# Nanobody variants against PhoB

The target was the bacterial phosphate regulon transcriptional regulatory protein PhoB.

Target sequence: MVYRGGKEILLNRHEFEILVYLASHPGWVRSKEQIYEAVWTEEVMDYENAVMWCISQLRKKLRNNPKRMPYIETVWGMGYKFNSGI

Starting nanobody, numbered sequentially along the chain: QLQLVESGGGLVQPGGSLRLSCAASGFSITEFGMAWVRQPHGKGLEYIATIIIAVDVAYYSDSVKGRFTISRDNAKNTLYLQMNSLKPEDTAMYYCARLVNLRGLAFDYKGQGTQVTVSS

Predicted starting complex, target first:
Amino acid sequence: MVYRGGKEILLNRHEFEILVYLASHPGWVRSKEQIYEAVWTEEVMDYENAVMWCISQLRKKLRNNPKRMPYIETVWGMGYKFNSGI
Amino acid sequence: QLQLVESGGGLVQPGGSLRLSCAASGFSITEFGMAWVRQPHGKGLEYIATIIIAVDVAYYSDSVKGRFTISRDNAKNTLYLQMNSLKPEDTAMYYCARLVNLRGLAFDYKGQGTQVTVSS
């Protein structure tokens, strides 16, 4: 069960594991393929869309101040990275 | 020199409580995913609680959900595990770990552990 600030948030397994993967190396750019290989144990026909969907869900579920820089940044043509904001 | 030092273990009766501490040095716990893992005697490691301080997100396994609470003191670079309603099956060596990835047992540092024994 996942909590943010003491409140339950609904992250599925893939969403949570992506968050841990990115946040454990802030600023490192991870490609969709790297994320897929680090998180999925099963084969997925369209892993790029699966990763993109999970990133979209993480962005929605982690946003709590519209004026704050996003925690997950797209680096166009390369992948995603975590911005700690600290 | 990166170091994690667990403390606060001991012998407690069923239904009791303990608070574990994990003092980190050589890195900031605010910059990594951190976890508590446990190993019952003769068994494998189990992730029980995970925290990503930068986003204030915590995860608990079903075995401890509602009974254990992970927390931290960033100024002391210290992670905590509050354990309530302890059961004999919670008896294990408890470790603090710095995560690389949740998939598998992917952490790069783990302390030497602190023993928790729940027995009447």
């Amino acid at each position: 069960m996942v909590y943010r600030g003491g409140k339950e948030i609904l992250l599925n397994r893939h969403e949570f594991e992506i968050l841990v993967y990115l946040a454990s190396h802030p600023g490192w750019v991870r490609s969709k393929e790297q994320i897929y290989e680090a998180v999925w144990t099963e084969e997925v026909m369209d892993y790029e869309n699966a990763v993109m969907w999970c990133i979209s869900q993480l962005r929605k579920k982690l946003r709590n101040n519209p004026k704050r820089m996003p925690y997950i940044e797209t680096v166009w043509g390369m992948g995603y990275k975590f911005n700690s904001g600290i | 020199q990166l170091q994690l030092v667990e403390s606060g273990g001991g012998l407690v009766q069923p239904g009791g409580s303990l608070r574990l501490s994990c003092a980190a040095s050589g890195f900031s716990i605010t910059e990594f995913g951190m976890a508590w893992v446990r190993q019952p005697h003769g068994k494998g490691l189990e992730y029980i609680a995970t925290i990503i301080i930068a986003v204030d997100v915590a995860y608990y396994s079903d075995s401890v959900k509602g009974r254990f609470t992970i927390s931290r003191d960033n100024a002391k670079n210290t992670l905590y595990l509050q354990m309530n309603s302890l059961k004999p099956e919670d008896t294990a060596m408890y470790y603090c770990a710095r995560l690389v990835n949740l998939r598998g047992l992917a952490f790069d540092y783990k302390g030497q552990g602190t023993q928790v024994t729940v027995s009447s």

All structures and outcomes here are computational predictions, and none has been tested experimentally.

## Trial 1: V57S/L102W

Binder V57 lay against target R4 and L19, and binder L102 against target F16 and V20. Modelling V57S/L102W suggested far poorer binding, so the starting sequence remained the working design. The variant could not be placed reliably on the target. Serine may have given up hydrophobic packing, or tryptophan may have been too bulky, but the two effects could not be separated.

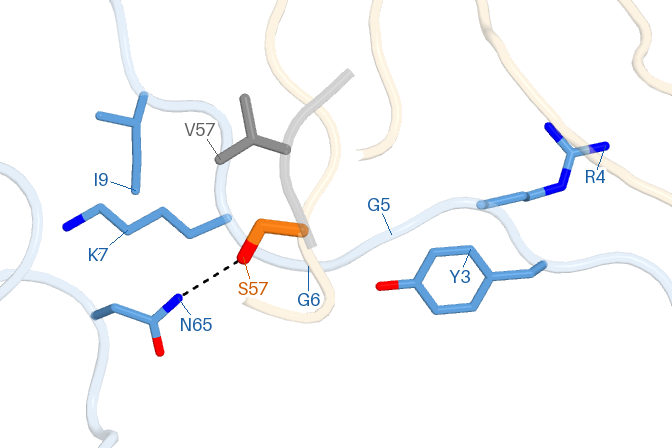
Binder V57S is shown near target R4, G5 and I9, with the old side chain gray, the new one orange and target residues blue. Throughout, dashed lines are the polar contacts of just the one model drawn; a bond that most other predictions lack is treated as absent in the text.

## Trial 2: D56W

Binder D56 hydrogen-bonded to the backbone of target G5 through both its main chain and its side chain. Bearing D56W, the binder was predicted to bind far less strongly, and the mutation was dropped. No dependable complex emerged. Tryptophan probably could not replace the small carboxylate as a hydrogen-bond acceptor, and may also have crowded the backbone pairing.

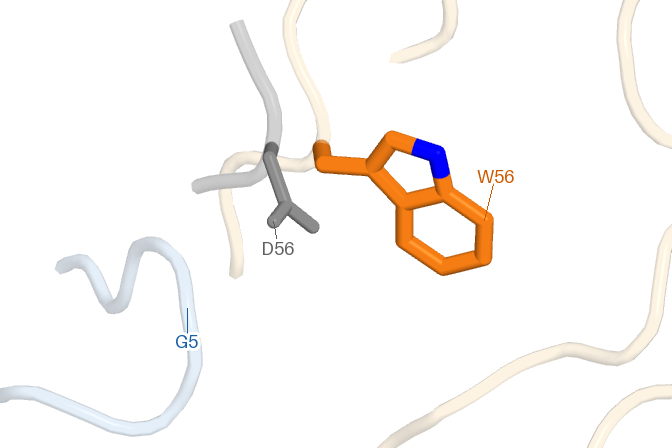
Binder D56W is shown beside target G5.

## Trial 3: G33V

Binder G33 only grazed target S24. Introducing G33V raised the predicted affinity, and the mutation entered the working design. Valine packed against target A23 and S24, probably filling space that glycine had left beside the helix. The gain came even though binder N101 lost contacts with target Y21 and A38, and binder R103 with target T41.

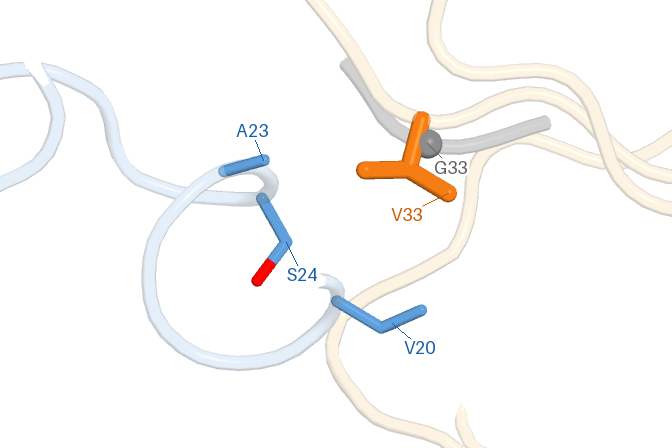
Binder G33V is shown with target V20, A23 and S24.

## Trial 4: A54S/V55I

Binder A54 touched target F82 and S84, while binder V55 packed against target Y71 and F82 and made a backbone hydrogen bond to target R4. The predicted effect of A54S/V55I was roughly neutral, and the pair was not kept. Serine touched target S84 and I86, while isoleucine kept the hydrogen bond and met target L19 and F82. Binder I52 lost target V20. These conservative mutations seemed to trade contacts without improving the fit.

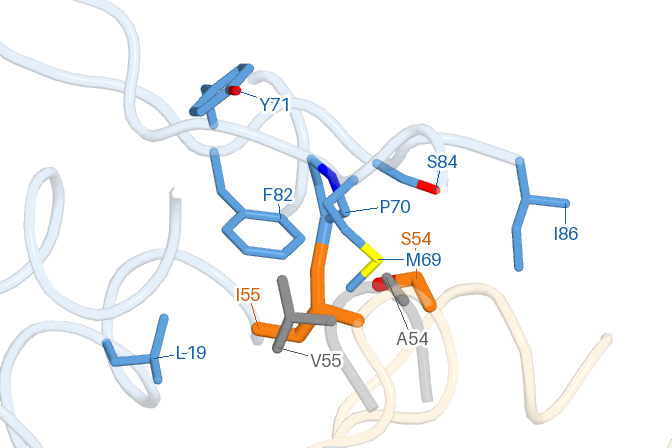
Binder A54S/V55I is shown with target L19, Y71, F82, S84 and I86.

## Trial 5: V55I/R103E

Binder V55 sat against target Y71 and F82, and binder R103 bonded to the backbone of target E37 and touched target A38. Modelling V55I/R103E suggested poorer binding, so the working design stood. Isoleucine added target L19, while glutamate lost the hydrogen bond and touched only target T41. Binder I52 and A54 lost target V20 and F82, respectively. Since V55I had been tolerated in trial 4, R103E was the likelier cause: glutamate cannot donate a hydrogen bond to a backbone carbonyl.

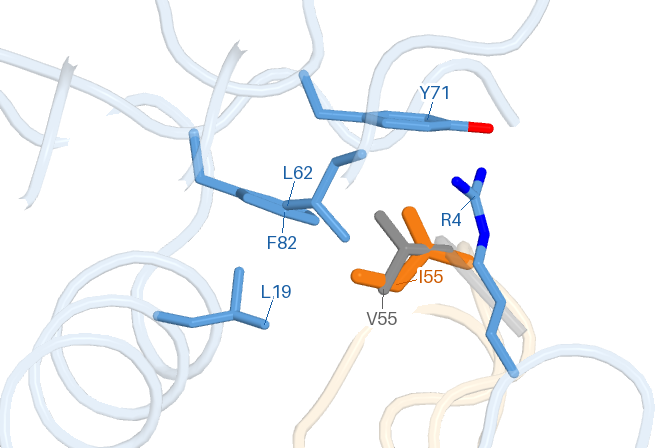
Binder V55I is shown with target R4, L19, L62, Y71 and F82.

## Trial 6: A58M/N101F

Binder A58 paired backbone to backbone with target Y3, and binder N101 brushed target Y21. Bearing A58M/N101F, the binder was predicted to bind about as strongly, and neither mutation was retained. Methionine preserved the pairing, and phenylalanine packed against target Y21 and A38. Binder R103 regained target T41, while binder I52 lost target V20. The added packing brought no evident net benefit.

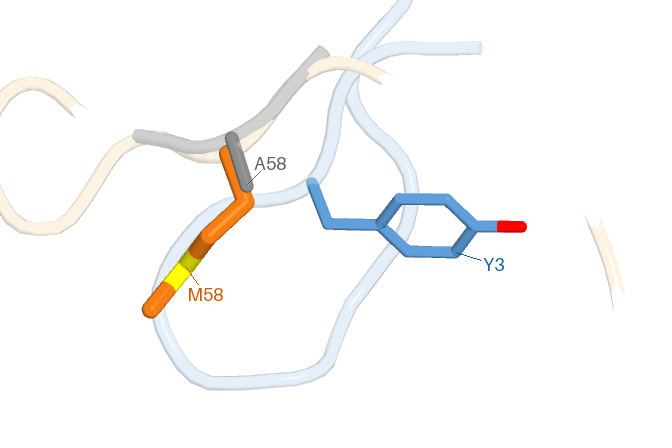
Binder A58M is shown beside target Y3.

## Trial 7: L99F/R103L

Binder L99 lightly touched target V20 and S24, while binder R103 engaged target E37 and A38. Introducing L99F/R103L lowered the predicted affinity, and the pair was set aside. Phenylalanine made the same marginal contacts at position 99, and the leucine at 103 merely grazed target A38. Losing arginine's hydrogen bond was again a plausible cause, although it was not isolated.

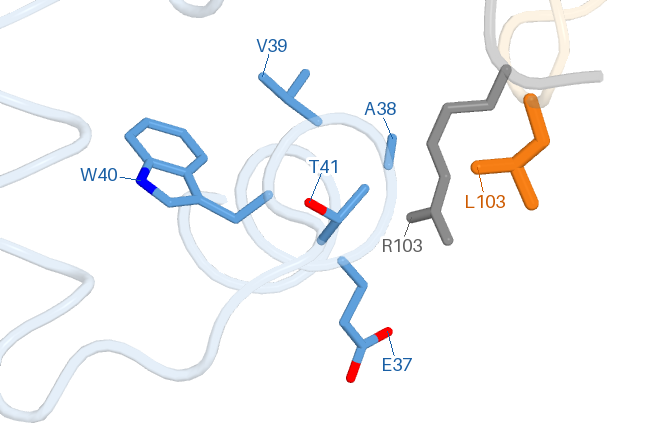
Binder R103L is shown with target residues E37 through T41.

## Trial 8: V33F/L102T

Binder V33 rested on target A23 and S24, and binder L102 on target F16, E17 and V20. Modelling V33F/L102T suggested much poorer binding, and the working design was unchanged. No reliable binding arrangement was found. Phenylalanine may have overfilled the space that suited valine, or the shorter, more polar threonine may have covered the helix poorly.

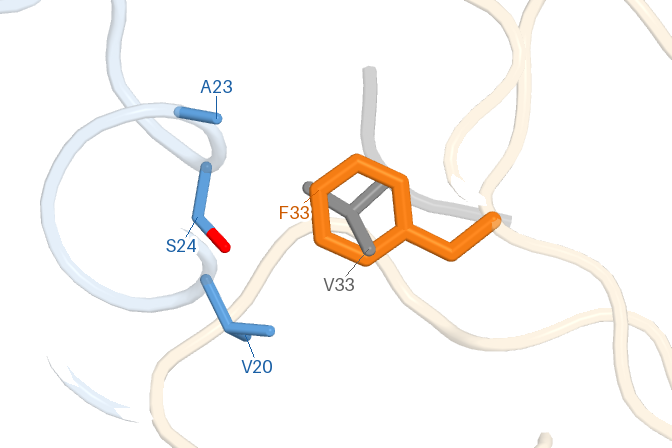
Binder V33F is shown with target V20, A23 and S24.

## Trial 9: F32A/A58T

Binder F32 made only glancing contact with target A23 and S24, and binder A58 paired with the backbone of target Y3. Bearing F32A/A58T, the binder was predicted to bind more strongly, and both mutations joined the working design. Alanine grazed target A23, threonine kept the pairing, and binder I52 lost target A23. These contacts did not explain the gain. Threonine's preference for extended strands may have helped, but neither mutation was tested alone.

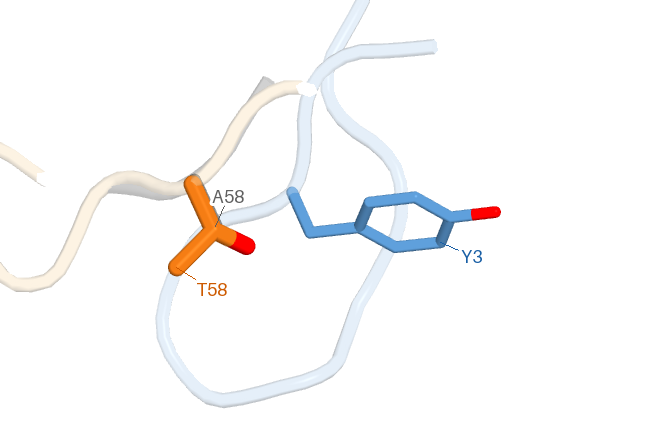
Binder A58T is shown beside target Y3.

## Trial 10: R103D

Binder R103 now hydrogen-bonded to the backbones of target E37 and W40. The computed effect of R103D on binding was unfavorable, so arginine stayed. Aspartate made no consistent target contact. This single mutation supported the reading of trials 5 and 7, that the position benefits from a long, positively charged hydrogen-bond donor.

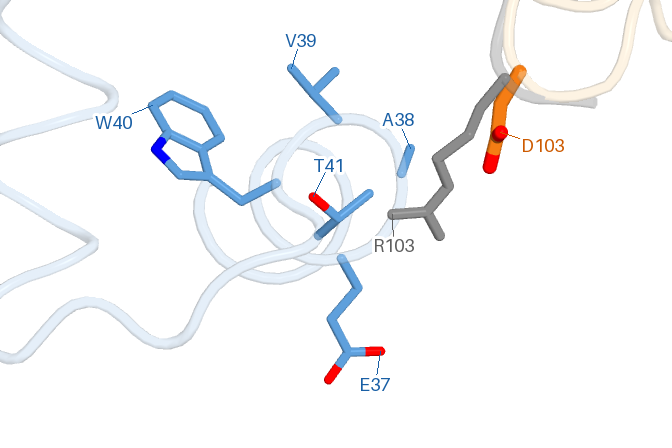
Binder R103D is shown with target residues E37 through T41.

## Trial 11: V57I/Y59P

Binder V57 touched target R4 and L19, and binder Y59 touched target M1 and F16. Introducing V57I/Y59P reduced the expected affinity, and the pair was dropped. Isoleucine met target R4 and I9, and proline met target V2 and F16. Binder E31, A54 and L99 gained contacts, while binder I52 lost target V20. Proline, with its constrained backbone, may have strained the binder strand running alongside target M1 and Y3.

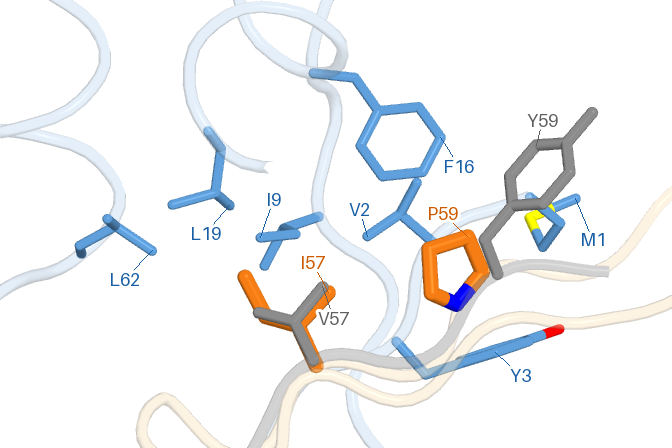
Binder V57I/Y59P is shown with target M1, V2, I9, F16 and L19.

## Trial 12: V55W

Binder V55 packed against target Y71 and F82, with its backbone bonded to target R4. Modelling V55W suggested far poorer binding, so valine was retained. Tryptophan reached target L19, L62, P70, Y71, I72 and F82, and bonded to the target P70 backbone. However, the bond to target R4 disappeared, as did those between binder D56 and target G5, and binder I52 lost target V20. The large ring probably displaced the binder loop, costing more than its packing returned.

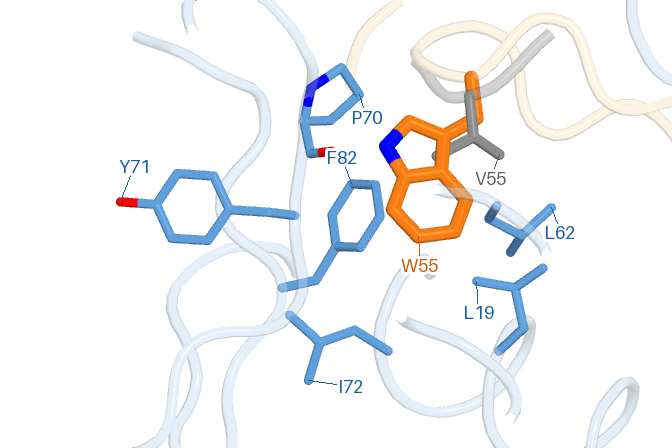
Binder V55W is shown with target L19, L62, P70, Y71, I72 and F82.

## Trial 13: I52R/L102W

Binder I52 covered target L19 and V20, and binder L102 covered target F16, E17 and V20. Bearing I52R/L102W, the binder was predicted to bind much less strongly, and both mutations were discarded. Its position on the target was too uncertain to assign contacts. Burying a charge against the hydrophobic helix face was probably costly, though L102W, shared with trial 1, could also have been responsible.

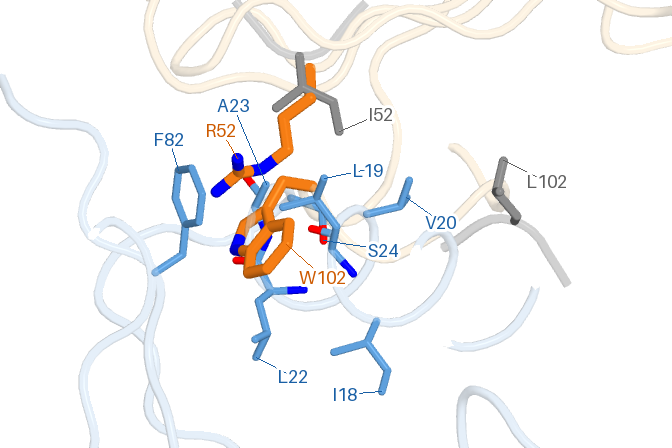
Binder I52R/L102W is laid onto the working design's pose, beside target L19, V20, A23 and F82.

## Trial 14: T30S/A32S

Binder T30 had no stable target contact, and binder A32 just reached target A23. The predicted effect of T30S/A32S was unfavorable, leaving the working design in place. Binder S30 grazed target I86, binder S32 made no lasting contact, and binder R103 gained target V39. The contacts offered no clear explanation for the loss.

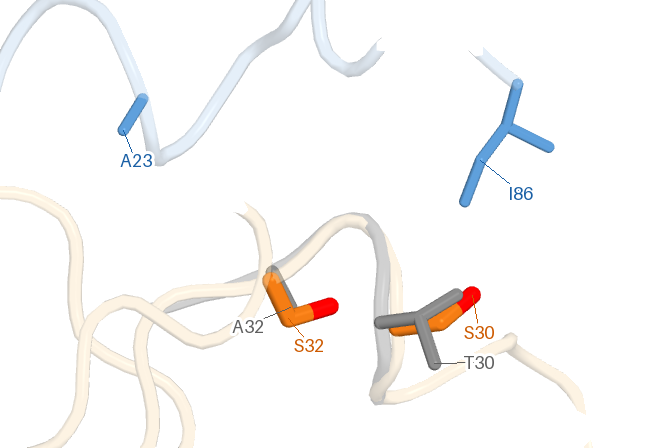
Binder T30S/A32S is shown with target A23 and I86.

## Trial 15: V57I/T58Y

Binder V57 lay against target R4 and L19, and binder T58 paired with the target Y3 backbone. Introducing V57I/T58Y left the predicted affinity about the same, and the pair was not adopted. Isoleucine exchanged target L19 for I9. Tyrosine kept the pairing, packed against target Y3 and bonded to the target G6 backbone, while binder E31 gained a bond to target S84. The apparent tolerance of V57I pointed toward proline as the problem in trial 11, unless tyrosine masked a cost here.

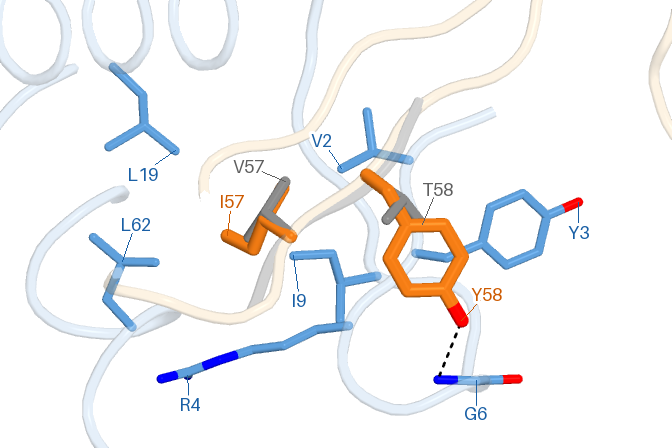
Binder V57I/T58Y is shown with target Y3, R4, G6, I9 and L19.

## Trial 16: Y59L/G104T

Binder Y59 packed against target M1 and F16, whereas binder G104 had no consistent contact. Modelling Y59L/G104T suggested better binding, and both mutations entered the working design. Leucine touched target M1, V2 and F16, while threonine found no regular partner. Binder V57 gained target F16, binder L99 gained target V20, and binder R103 moved a hydrogen bond from the backbone of target W40 to that of A38. Leucine may have fitted the hydrophobic patch more closely, or threonine may have steadied its own loop.

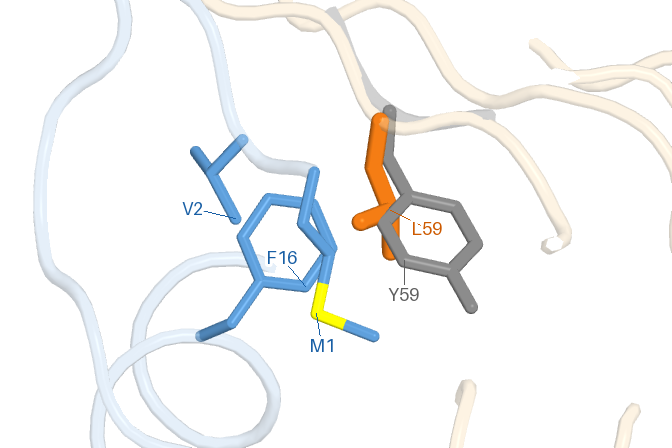
Binder Y59L is shown with target M1, V2 and F16.

## Trial 17: E31L/L99S

Binder E31 skimmed target A23, P26 and S84, and binder L99 now packed against target V20. Bearing E31L/L99S, the binder was predicted to bind less strongly, and the pair was not kept. The leucine at 31 remained peripheral, adding only a faint contact with target I86, while serine merely brushed target V20 and S24. Lost hydrophobic packing at position 99 was the likelier cause.

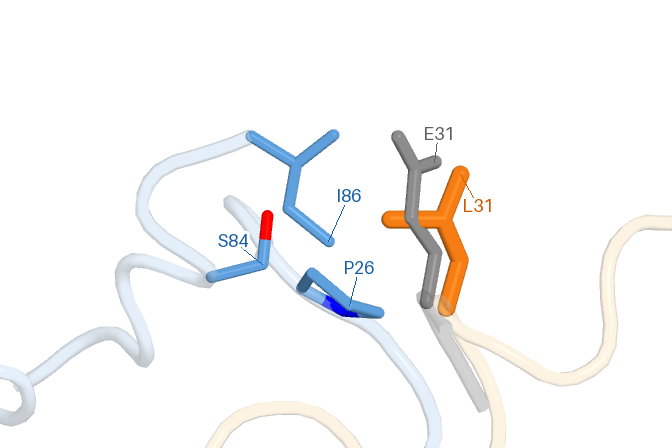
Binder E31L is shown with target P26, S84 and I86.

## Overall best design: F32A/G33V/A58T/Y59L/G104T

The working design from trial 16 ranked highest. It was predicted to bind far better than the starting nanobody, with a confidently modelled interface.

Final sequence: QLQLVESGGGLVQPGGSLRLSCAASGFSITEAVMAWVRQPHGKGLEYIATIIIAVDVTLYSDSVKGRFTISRDNAKNTLYLQMNSLKPEDTAMYYCARLVNLRTLAFDYKGQGTQVTVSS

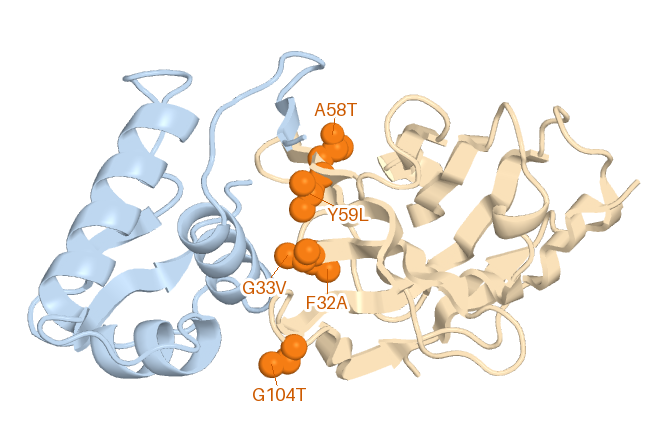
The final complex is shown with the target pale blue, the binder pale orange and the side chains that differ from the start as orange spheres.

## What the predictions favored against PhoB

The predictions favored small to medium aliphatic side chains over target F16, L19, V20 and A23, supplied by binder V33, I52, V57, L59, L99 and L102. Valine at 33 was the only improvement isolated by a single mutation. Alongside this patch, binder V55, D56, T58 and Y60 made backbone hydrogen bonds to target R4, G5, Y3 and M1, respectively. Binder position 55 accepted valine or isoleucine, 56 favored aspartate over tryptophan, and 58 tolerated varied side chains. At binder position 103, arginine reached the target backbone from E37 to V39, and every variant replacing it ranked lower.

The clearest things to avoid were tryptophan at binder position 55 or 56 and aspartate at 103. Paired mutations also argued, less directly, against replacing binder L102, and against phenylalanine at 33, arginine at 52, serine at 57 or 99, and proline at 59. Extra contacts alone did not ensure better predicted binding, and the favored designs fitted the helix face while keeping the backbone pairing intact.